Q: The target is a PemK/MazF family toxin of a type II toxin-antitoxin system, from Acetobacteraceae.

Target sequence: MRRGDIVLIADRGGGDYAGKPRPAVIVQSELFPETNSITLCLLTTHMSGAPLLRVAVEPGERSGLRNTSHIQIEKLTTIRRDRVAATIGRISTEESLALNRSLAVFLGFG

Starting minibinder: SYQRDLVKALKEIVDELDLADTPGGKKFYRFLDKLEKNPQSGLVAKAFVALQLFVDLGLSDEELDRAVDRMERLS

Predicted structure:
């Protein structure tokens, strides 16, 4: 797993129950390759009233997404690596640049 | 916990980069000290990304100082 990968996050509920997987974008660089955790932002298809906290990701073969989705900048989180069920695609270079700009603004850089 | 372990790893990186020699770096390190004692997943994630962006984009000490202020307001 590397920064820019789009992954599915499994719900690790009890044995017979399977929750719906959630797509997310890996934002963690390879600087920490051996941690038991991974830092990511969730993706959503829901349009928000807070557009500055959303980065659009195009659907298609590169991303593995069926619908235009949005990276939820304020929903940065760290989870256990074993919750990552699959890698389905990647964000584009342009989307990665937008992600960096949005994260920088959100965190108070420049 | 794995969150506490991640904060410890961030503190080691701050030390390796000699960031604690500047006002912004000292402030970031003190923030990490507090976070290690009371880890919160969303805030740990923000601290990690802040350090990553600081290094990757070559940001200034003043920018790091402001990022710590922002993260404390978000907690």
């Amino acid at each position: 797993m590397r920064r820019g990968d789009i992954v599915l996050i499994a719900d690790r509920g009890g044995g017979d129950y399977a929750g719906k997987p959630r797509p997310a974008v890996i934002v963690q660089s390879e600087l920490f390759p051996e941690t038991n955790s991974i830092t990511l932002c969730l993706l959503t298809t829901h349009m928000s009233g807070a557009p500055l906290l959303r980065v659009a990701v195009e659907p298609g073969e590169r991303s593995g997404l069926r619908n235009t989705s949005h990276i939820q900048i304020e929903k940065l989180t760290t989870i256990r690596r074993d919750r990552v069920a699959a890698t389905i695609g990647r964000i584009s270079t342009e989307e990665s640049l937008a992600l960096n700009r949005s994260l920088a603004v959100f965190l108070g850089f420049g | 916990s794995y969150q506490r372990d991640l904060v410890k790893a961030l503190k080691e990186i701050v030390d390796e980069l000699d960031l604690a020699d500047t006002p912004g770096g000292k402030k970031f390190y003190r923030f990490l000290d507090k976070l290690e004692k009371n880890p919160q997943s969303g805030l740990v994630a923000k601290a990690f990304v802040a350090l990553q962006l600081f290094v990757d984009l070559g940001l200034s000490d003043e920018e790091l100082d402001r990022a710590v202020d922002r993260m404390e307001r978000l907690s």

All structures and binding outcomes here are computed predictions, and none has been measured in an experiment.

In the first trial, what comes of changing Leu6 to Glu in the binder's first helix?

A: Predicted binding is improved, and this becomes the running best. Leu6 rested against the target's Thr78, whereas Glu6 hydrogen bonds to the target's Thr35 and Ser37. This patch is rich in hydroxyl groups, so it plausibly suits a polar side chain better than a large greasy one.

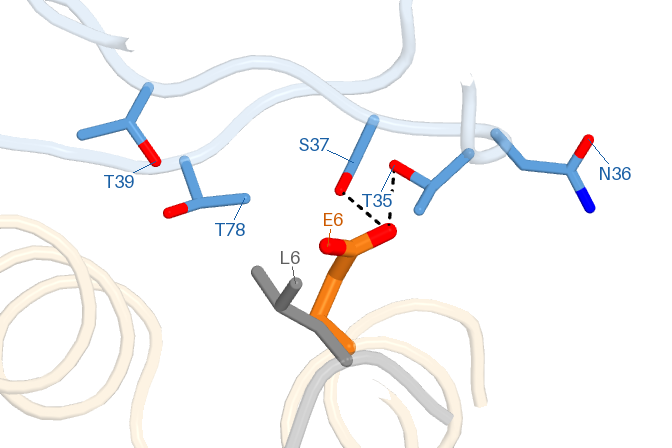
Leu6 to Glu near the target's Thr35, Ser37 and Thr78, with the old side chain in gray, the new one in orange and target residues in blue. Each close-up shows one of several predicted models, with close polar atoms joined by dashes; the text goes by what most predictions agree on, which may be fewer bonds.

Q: How does the binder fare with Leu10 to Phe in the first helix and Ala50 to Pro in the third?

A: It ranks far lower, and both replacements are dropped. Leu10 grazed the target's Phe32 and Ala50 lay against its Phe109, but the variant cannot be placed reliably. Proline lacks the backbone hydrogen that a helix needs, making it a likely culprit, though the added bulk at position 10 could also matter.

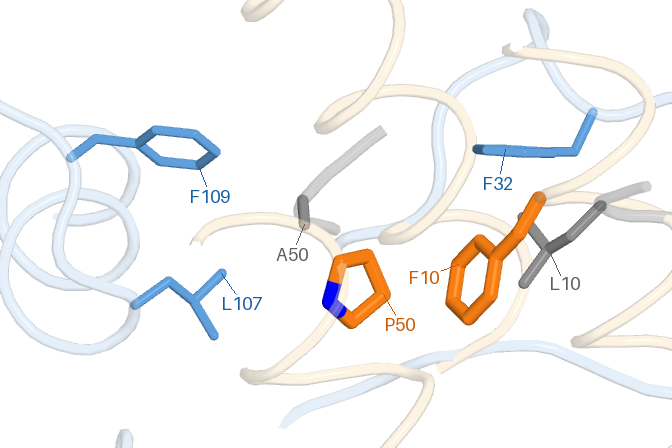
Leu10 to Phe and Ala50 to Pro, overlaid on the earlier pose, with the target's Phe32, Leu107 and Phe109.

Q: What about Leu59 to Phe, in the loop after the binder's third helix?

A: This is a better predicted binder and takes over as the running best. Leu59 touched only the target's Phe109, while the ring reaches Ala104 too. The binder's Phe54 also comes into contact with Phe109. The larger side chain seems to fill out a hydrophobic cluster around that target residue.

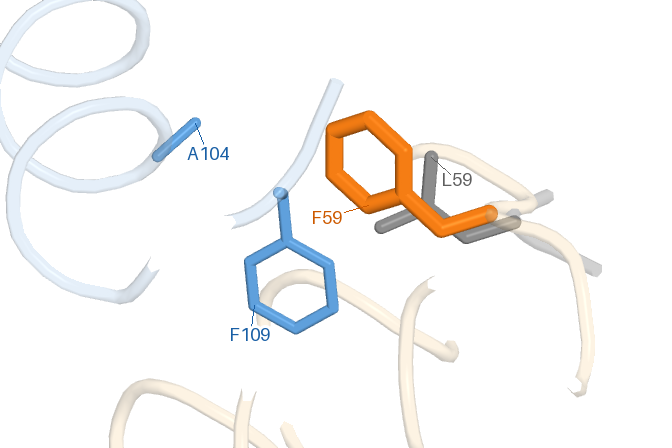
Leu59 to Phe beside the target's Ala104 and Phe109.

Q: The next trial pairs Phe48 to Gln in the third helix with Glu63 to Lys in the fourth. Where does it rank?

A: Higher, so both are carried forward. Phe48 leaned on the target's Gln28 and Phe32, and Gln48 keeps only the Gln28 contact. Glu63 hydrogen bonded to the backbone of the target's last residue, Gly110. Lys63 bonds to the backbone of Phe109 instead and lies against that residue. The binder's Ala45 also picks up the target's Thr78. Lysine may suit the chain's acidic end, and glutamine its polar neighbor, but neither can be credited alone.

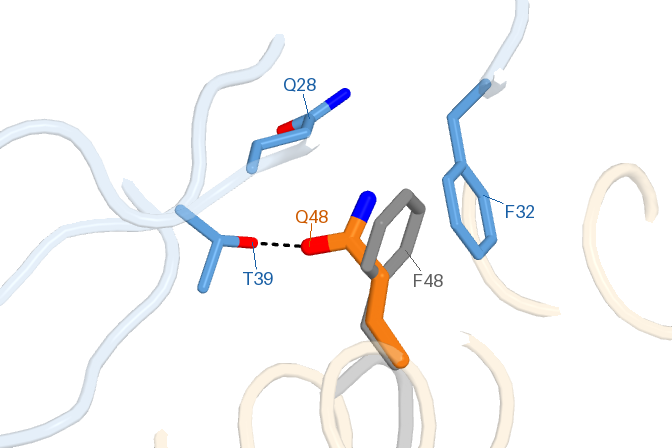
Phe48 to Gln with the target's Gln28, Phe32 and Thr39.

Q: And Leu51 to Met in the third helix, with Arg66 to Glu and Arg70 to Tyr in the fourth?

A: Predicted binding is greatly reduced, and none is kept. Leu51 sat against the target's Phe32, and Arg66 brushed its Gly108. Arg70 hydrogen bonded to the backbone of the target's Val105 and Phe106 while touching Leu107 and Gly108. The end of a helix exposes carbonyl oxygens, which a flexible donor may serve better than a stiff tyrosine or a nearby acid. With no dependable model of the complex, that remains a guess.

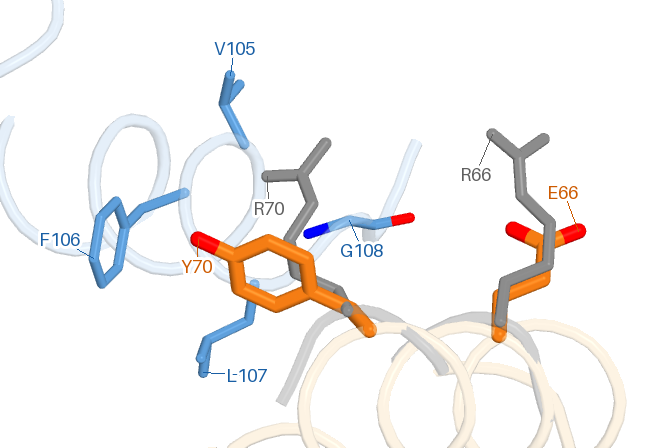
Arg70 to Tyr and Arg66 to Glu near the target's Val105, Phe106, Leu107 and Gly108.

Q: What follows from Ala45 to Asn in the third helix and Leu64 to Phe in the fourth?

A: The variant is a much poorer predicted binder and is set aside. Ala45 nestled against the target's Leu76, Thr77 and Thr78, its backbone hydrogen bonding to Thr78, while Leu64 only skimmed the target's Phe109. No convincing complex emerges. Asparagine may be too big for so close an approach, although Phe64 could also disturb the binder's own packing.

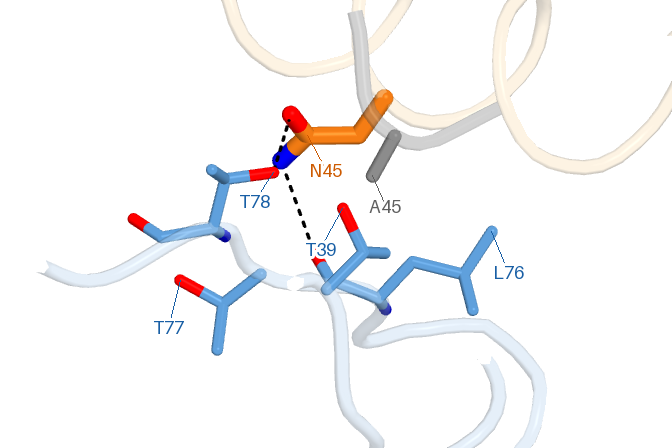
Ala45 to Asn among the target's Thr39, Leu76, Thr77 and Thr78.

Q: Does Lys46 to Arg, in the third helix, make a difference?

A: Predicted binding is essentially unchanged, so Lys46 stays. Both side chains lie along the target's Phe106 and Leu107, presumably using their long carbon stems. Nearby, the binder's Arg70 gains contact with Phe106 but loses Gly108 and its bond to Val105, and the binder's Leu74 leaves Phe106. These shifts have little net effect.

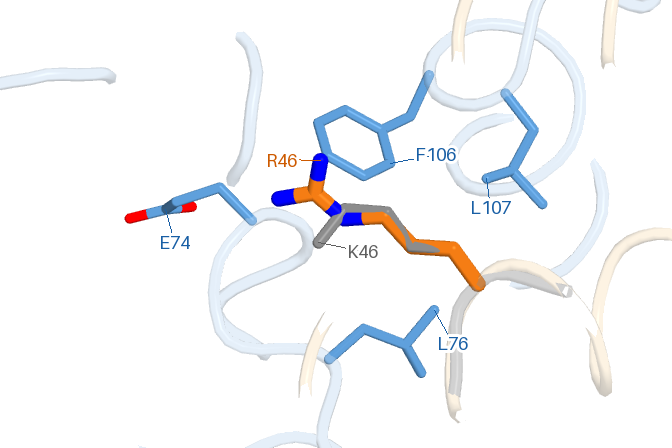
Lys46 to Arg with the target's Glu74, Leu76, Phe106 and Leu107.

Q: What happens when the binder's loop residue Phe59 goes back to Leu?

A: The design ranks lower, and Phe59 is retained. Leucine still meets the target's Phe109 but no longer reaches Ala104, and the binder's Phe54 loses Phe109. A hydrogen bond gained between the binder's Gln52 and the target's Ser29 apparently does not compensate. This mirrors the earlier trial at this position and supports the value of the ring.

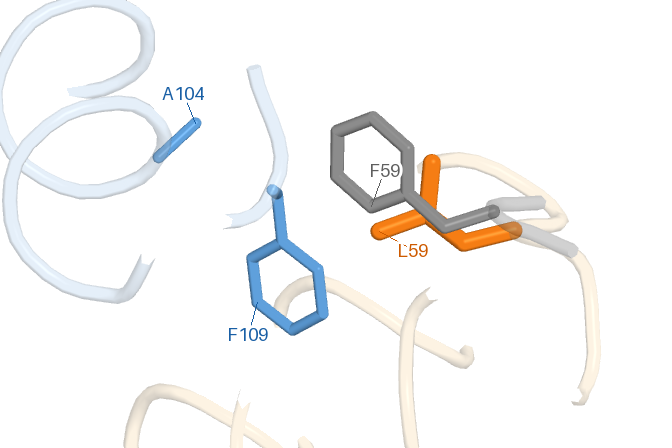
Phe59 to Leu next to the target's Ala104 and Phe109.

Q: How about Glu6 to Pro in the first helix?

A: It ranks about level with the running best, which keeps Glu6. The hydrogen bonds to the target's Thr35 and Ser37 disappear, leaving a faint touch on Ser37. The binder's Tyr2 loses the target's Ser37 and Thr78, while its Arg4 and Ala9 gain the target's Pro33. The helix may settle differently and offset the losses. The glutamate's bonds therefore look dispensable, and its earlier advantage may have come partly from removing leucine.

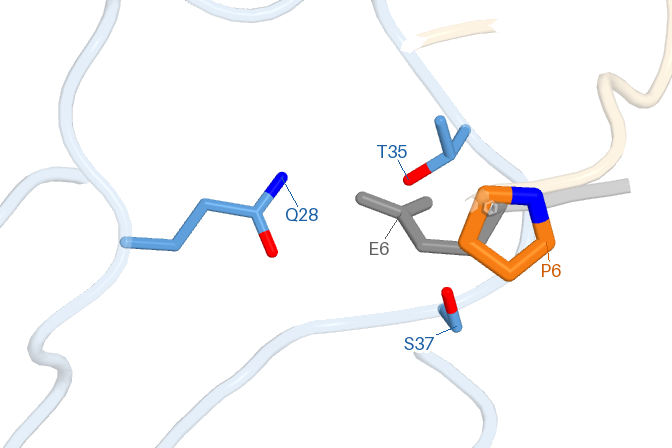
Glu6 to Pro near the target's Gln28, Thr35 and Ser37.

Q: What is the outcome of Ala45 to Phe together with Lys46 to Ile, both in the third helix?

A: A steep fall in predicted binding, so neither is adopted. Ala45 fitted against the target's Leu76, Thr77 and Thr78, and Lys46 covered its Phe106 and Leu107. The variant's placement is too uncertain to give new contacts. Both trials that enlarge Ala45 fare badly, which suggests a tight space, but each includes a second replacement.

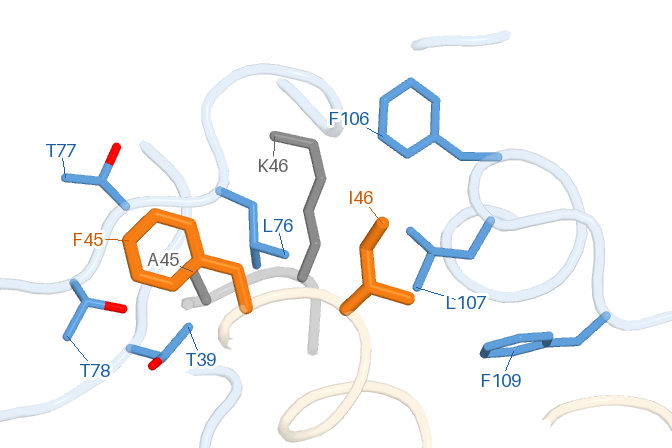
Ala45 to Phe and Lys46 to Ile facing the target's Leu76, Thr77, Thr78, Phe106 and Leu107.

Q: And Ser41 to His, in the loop before the third helix, with Ala67 to Gly in the fourth?

A: This pair ranks much lower and is discarded. Ser41 hydrogen bonded to the target's Thr77 and the backbone of Thr78, whereas histidine only grazes them. Ala67 pressed against the target's Phe109, and glycine makes just slight contact with it and Leu107. The binder's Ala45 also loses Thr78, and its Phe54 loses Phe109. Histidine may crowd one side while glycine loosens the other, but their effects cannot be separated.

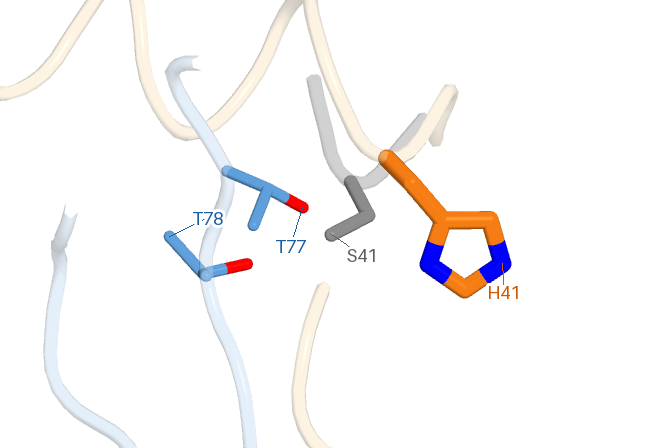
Ser41 to His beside the target's Thr77 and Thr78.

Q: What of Tyr2 to Asp in the first helix, Ser41 to Ala in the loop and Arg70 to Gln in the fourth helix?

A: Together they make a better predicted binder, the new running best. Tyr2 lay across the target's Ser37, Thr78, Ile79 and Arg80, with a hydrogen bond to the Thr78 backbone. Asp2 trades all that for a salt bridge to Arg80. Ala41 gives up the serine's hydrogen bonds and only brushes Thr78. Gln70 loses the bond to the target's Val105, but keeps the one to the Phe106 backbone and still touches Leu107 and Gly108.

Elsewhere, the binder's Ala45 loses Thr78, and its Glu6 rests against Thr35 and Ser37 without the Ser37 bond. The charge pair is an appealing explanation, though nothing isolates it. Ser41's bonds are evidently not essential here, so their loss alone probably does not explain the previous trial.

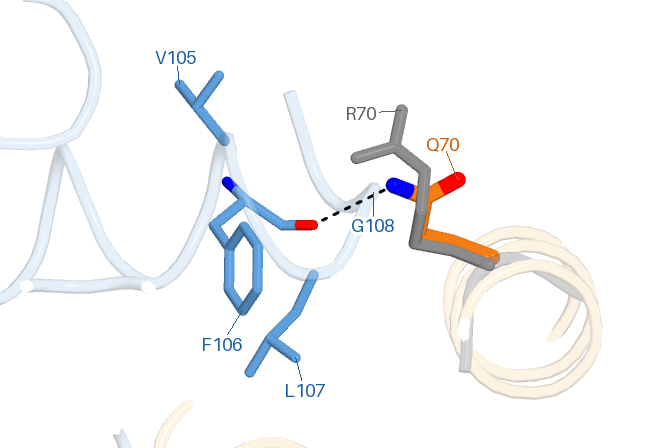
Arg70 to Gln with the target's Val105, Phe106, Leu107 and Gly108.

Q: How do Lys46 to Arg, Val49 to Thr and Leu53 to Phe fare together in the third helix?

A: Predicted binding drops sharply, and the running best stands. Lys46 touched the target's Phe106 and Leu107, Val49 its Leu76, Leu103 and Leu107, and Leu53 its Leu103, Ala104 and Phe109. No trustworthy arrangement is found for the variant. Since Arg46 was tolerated before, suspicion falls on the threonine's hydroxyl in a hydrophobic spot, or on the bulk of Phe53.

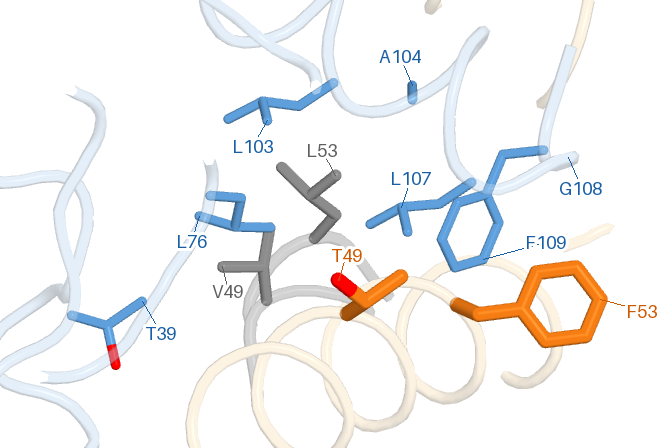
Leu53 to Phe and Val49 to Thr, overlaid on the earlier pose, with the target's Leu76, Leu103, Ala104, Leu107 and Phe109.

Q: And the binder's Leu53 to Phe by itself?

A: It too ranks far lower and is not kept. Leucine's fit among the target's Leu103, Ala104 and Phe109 gives way to an uncertain complex, suggesting that the pocket cannot take a rigid ring. This replacement could account for the previous result on its own, so the effect of Thr49 remains unknown.

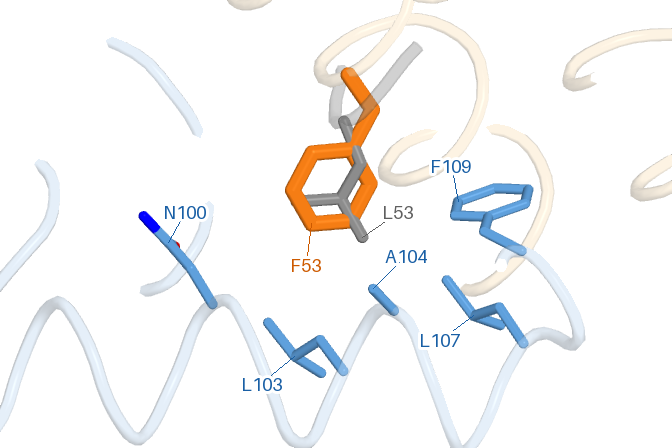
Leu53 to Phe among the target's Asn100, Leu103, Ala104, Leu107 and Phe109.

Q: What does Gly42 to Phe do, at the start of the third helix?

A: It gives a far poorer predicted binder, so glycine stays. Gly42 made only slight contact with the target's Leu76, and the variant has no clear position on the target. There may be no room for a ring, or the binder's backbone may need glycine's flexibility here.

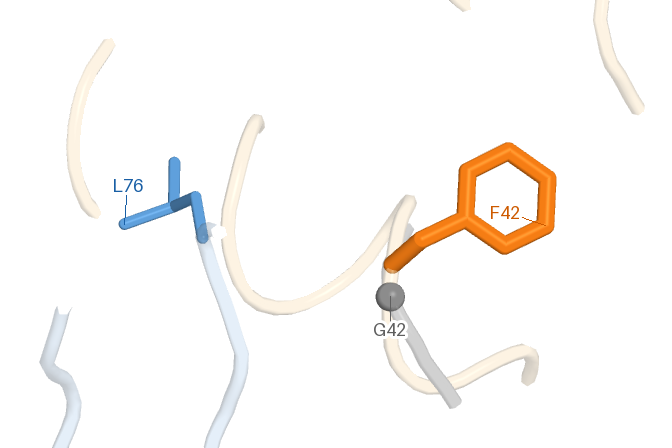
Gly42 to Phe, overlaid on the earlier pose, near the target's Leu76.

Q: What is the result of Gln52 to Ser with Leu53 to Lys, in the third helix?

A: Predicted binding is severely reduced, and both are rejected. Gln52 hydrogen bonded to the target's Val27 backbone and to both backbone and side chain of Ser29, while touching Gln28 and Phe32. Serine is probably too short to do the same, and Lys53 would put a charge in the hydrophobic pocket formed by the target's Leu103, Ala104 and Phe109. Either could be responsible, and no reliable complex is available to tell.

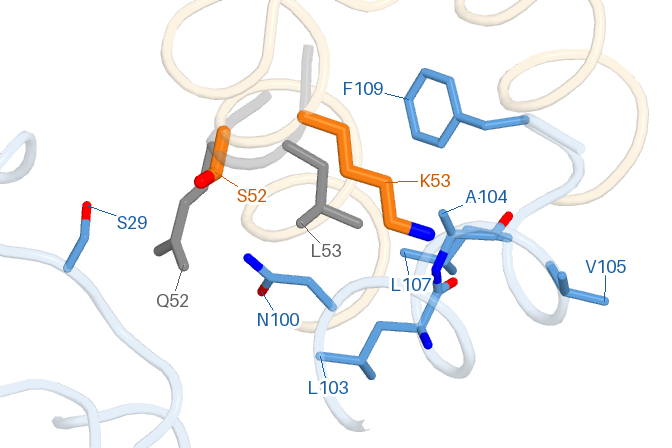
Gln52 to Ser and Leu53 to Lys, overlaid on the earlier pose, with the target's Ser29, Leu103, Ala104 and Phe109.

Q: And Ala9 to Pro in the first helix?

A: The design ranks much lower, and Ala9 remains. Alanine lightly touched the target's Pro33 and Thr35, and proline sits more firmly against Thr35. However, the binder's Asp2 loses its salt bridge to Arg80, and Glu6 swaps its Thr35 hydrogen bond for one to Ser37. Proline may distort the helix more here than at position 6, which is nearer its start.

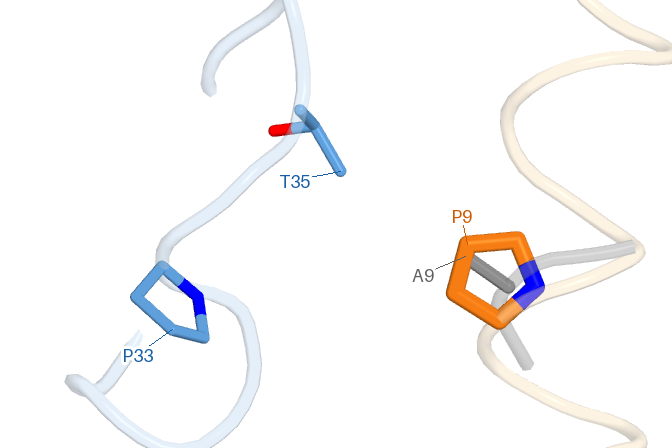
Ala9 to Pro beside the target's Pro33 and Thr35.

Q: Which design is best overall?

A: The one carrying Tyr2 to Asp, Leu6 to Glu, Ser41 to Ala, Phe48 to Gln, Leu59 to Phe, Glu63 to Lys and Arg70 to Gln. It ranks far higher than the starting design, and its interface is predicted with confidence.

Final sequence: SDQRDEVKALKEIVDELDLADTPGGKKFYRFLDKLEKNPQAGLVAKAQVALQLFVDLGFSDEKLDRAVDQMERLS

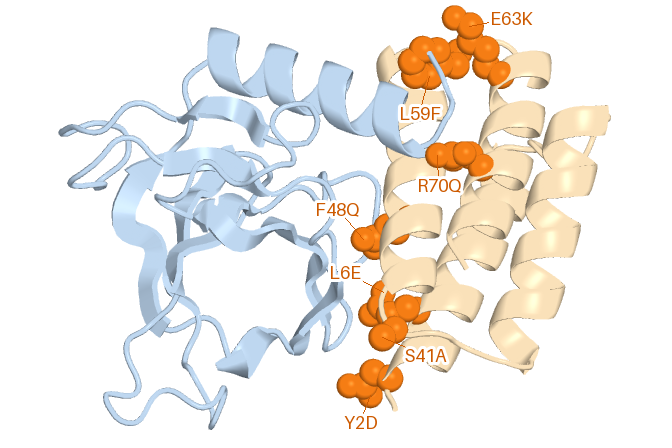
The whole final complex, with the target in pale blue, the binder in pale orange and side chains that differ from the start as orange spheres.

Q: What does this target want from a binder?

A: The predictions favor closely fitted hydrophobic side chains against the target's Leu76, Leu103, Ala104, Leu107 and Phe109. The binder supplies Val49 and Leu53 at the center, with Ala50, Phe54 and Ala67 around Phe109 and an aromatic ring preferred at 59. Position 46 accepts lysine or arginine, and the binder's Leu10, Ile13 and Leu51 cover the target's Phe32.

Polar partners are favored around this core. The binder's Gln48 bonds to the target's Gln28 and Thr39, Gln52 to Val27 and Ser29, and Gln70 to the Phe106 backbone. Asp2 pairs with the target's Arg80, and Glu6 suits the patch at Thr35 and Ser37 better than leucine does.

The clearest things to avoid in the binder are phenylalanine at 42 or 53 and proline at 9. Combined replacements also argue, less firmly, against bulk at 41 or 45, proline at 50, a shorter side chain at 52 and a charge at 53.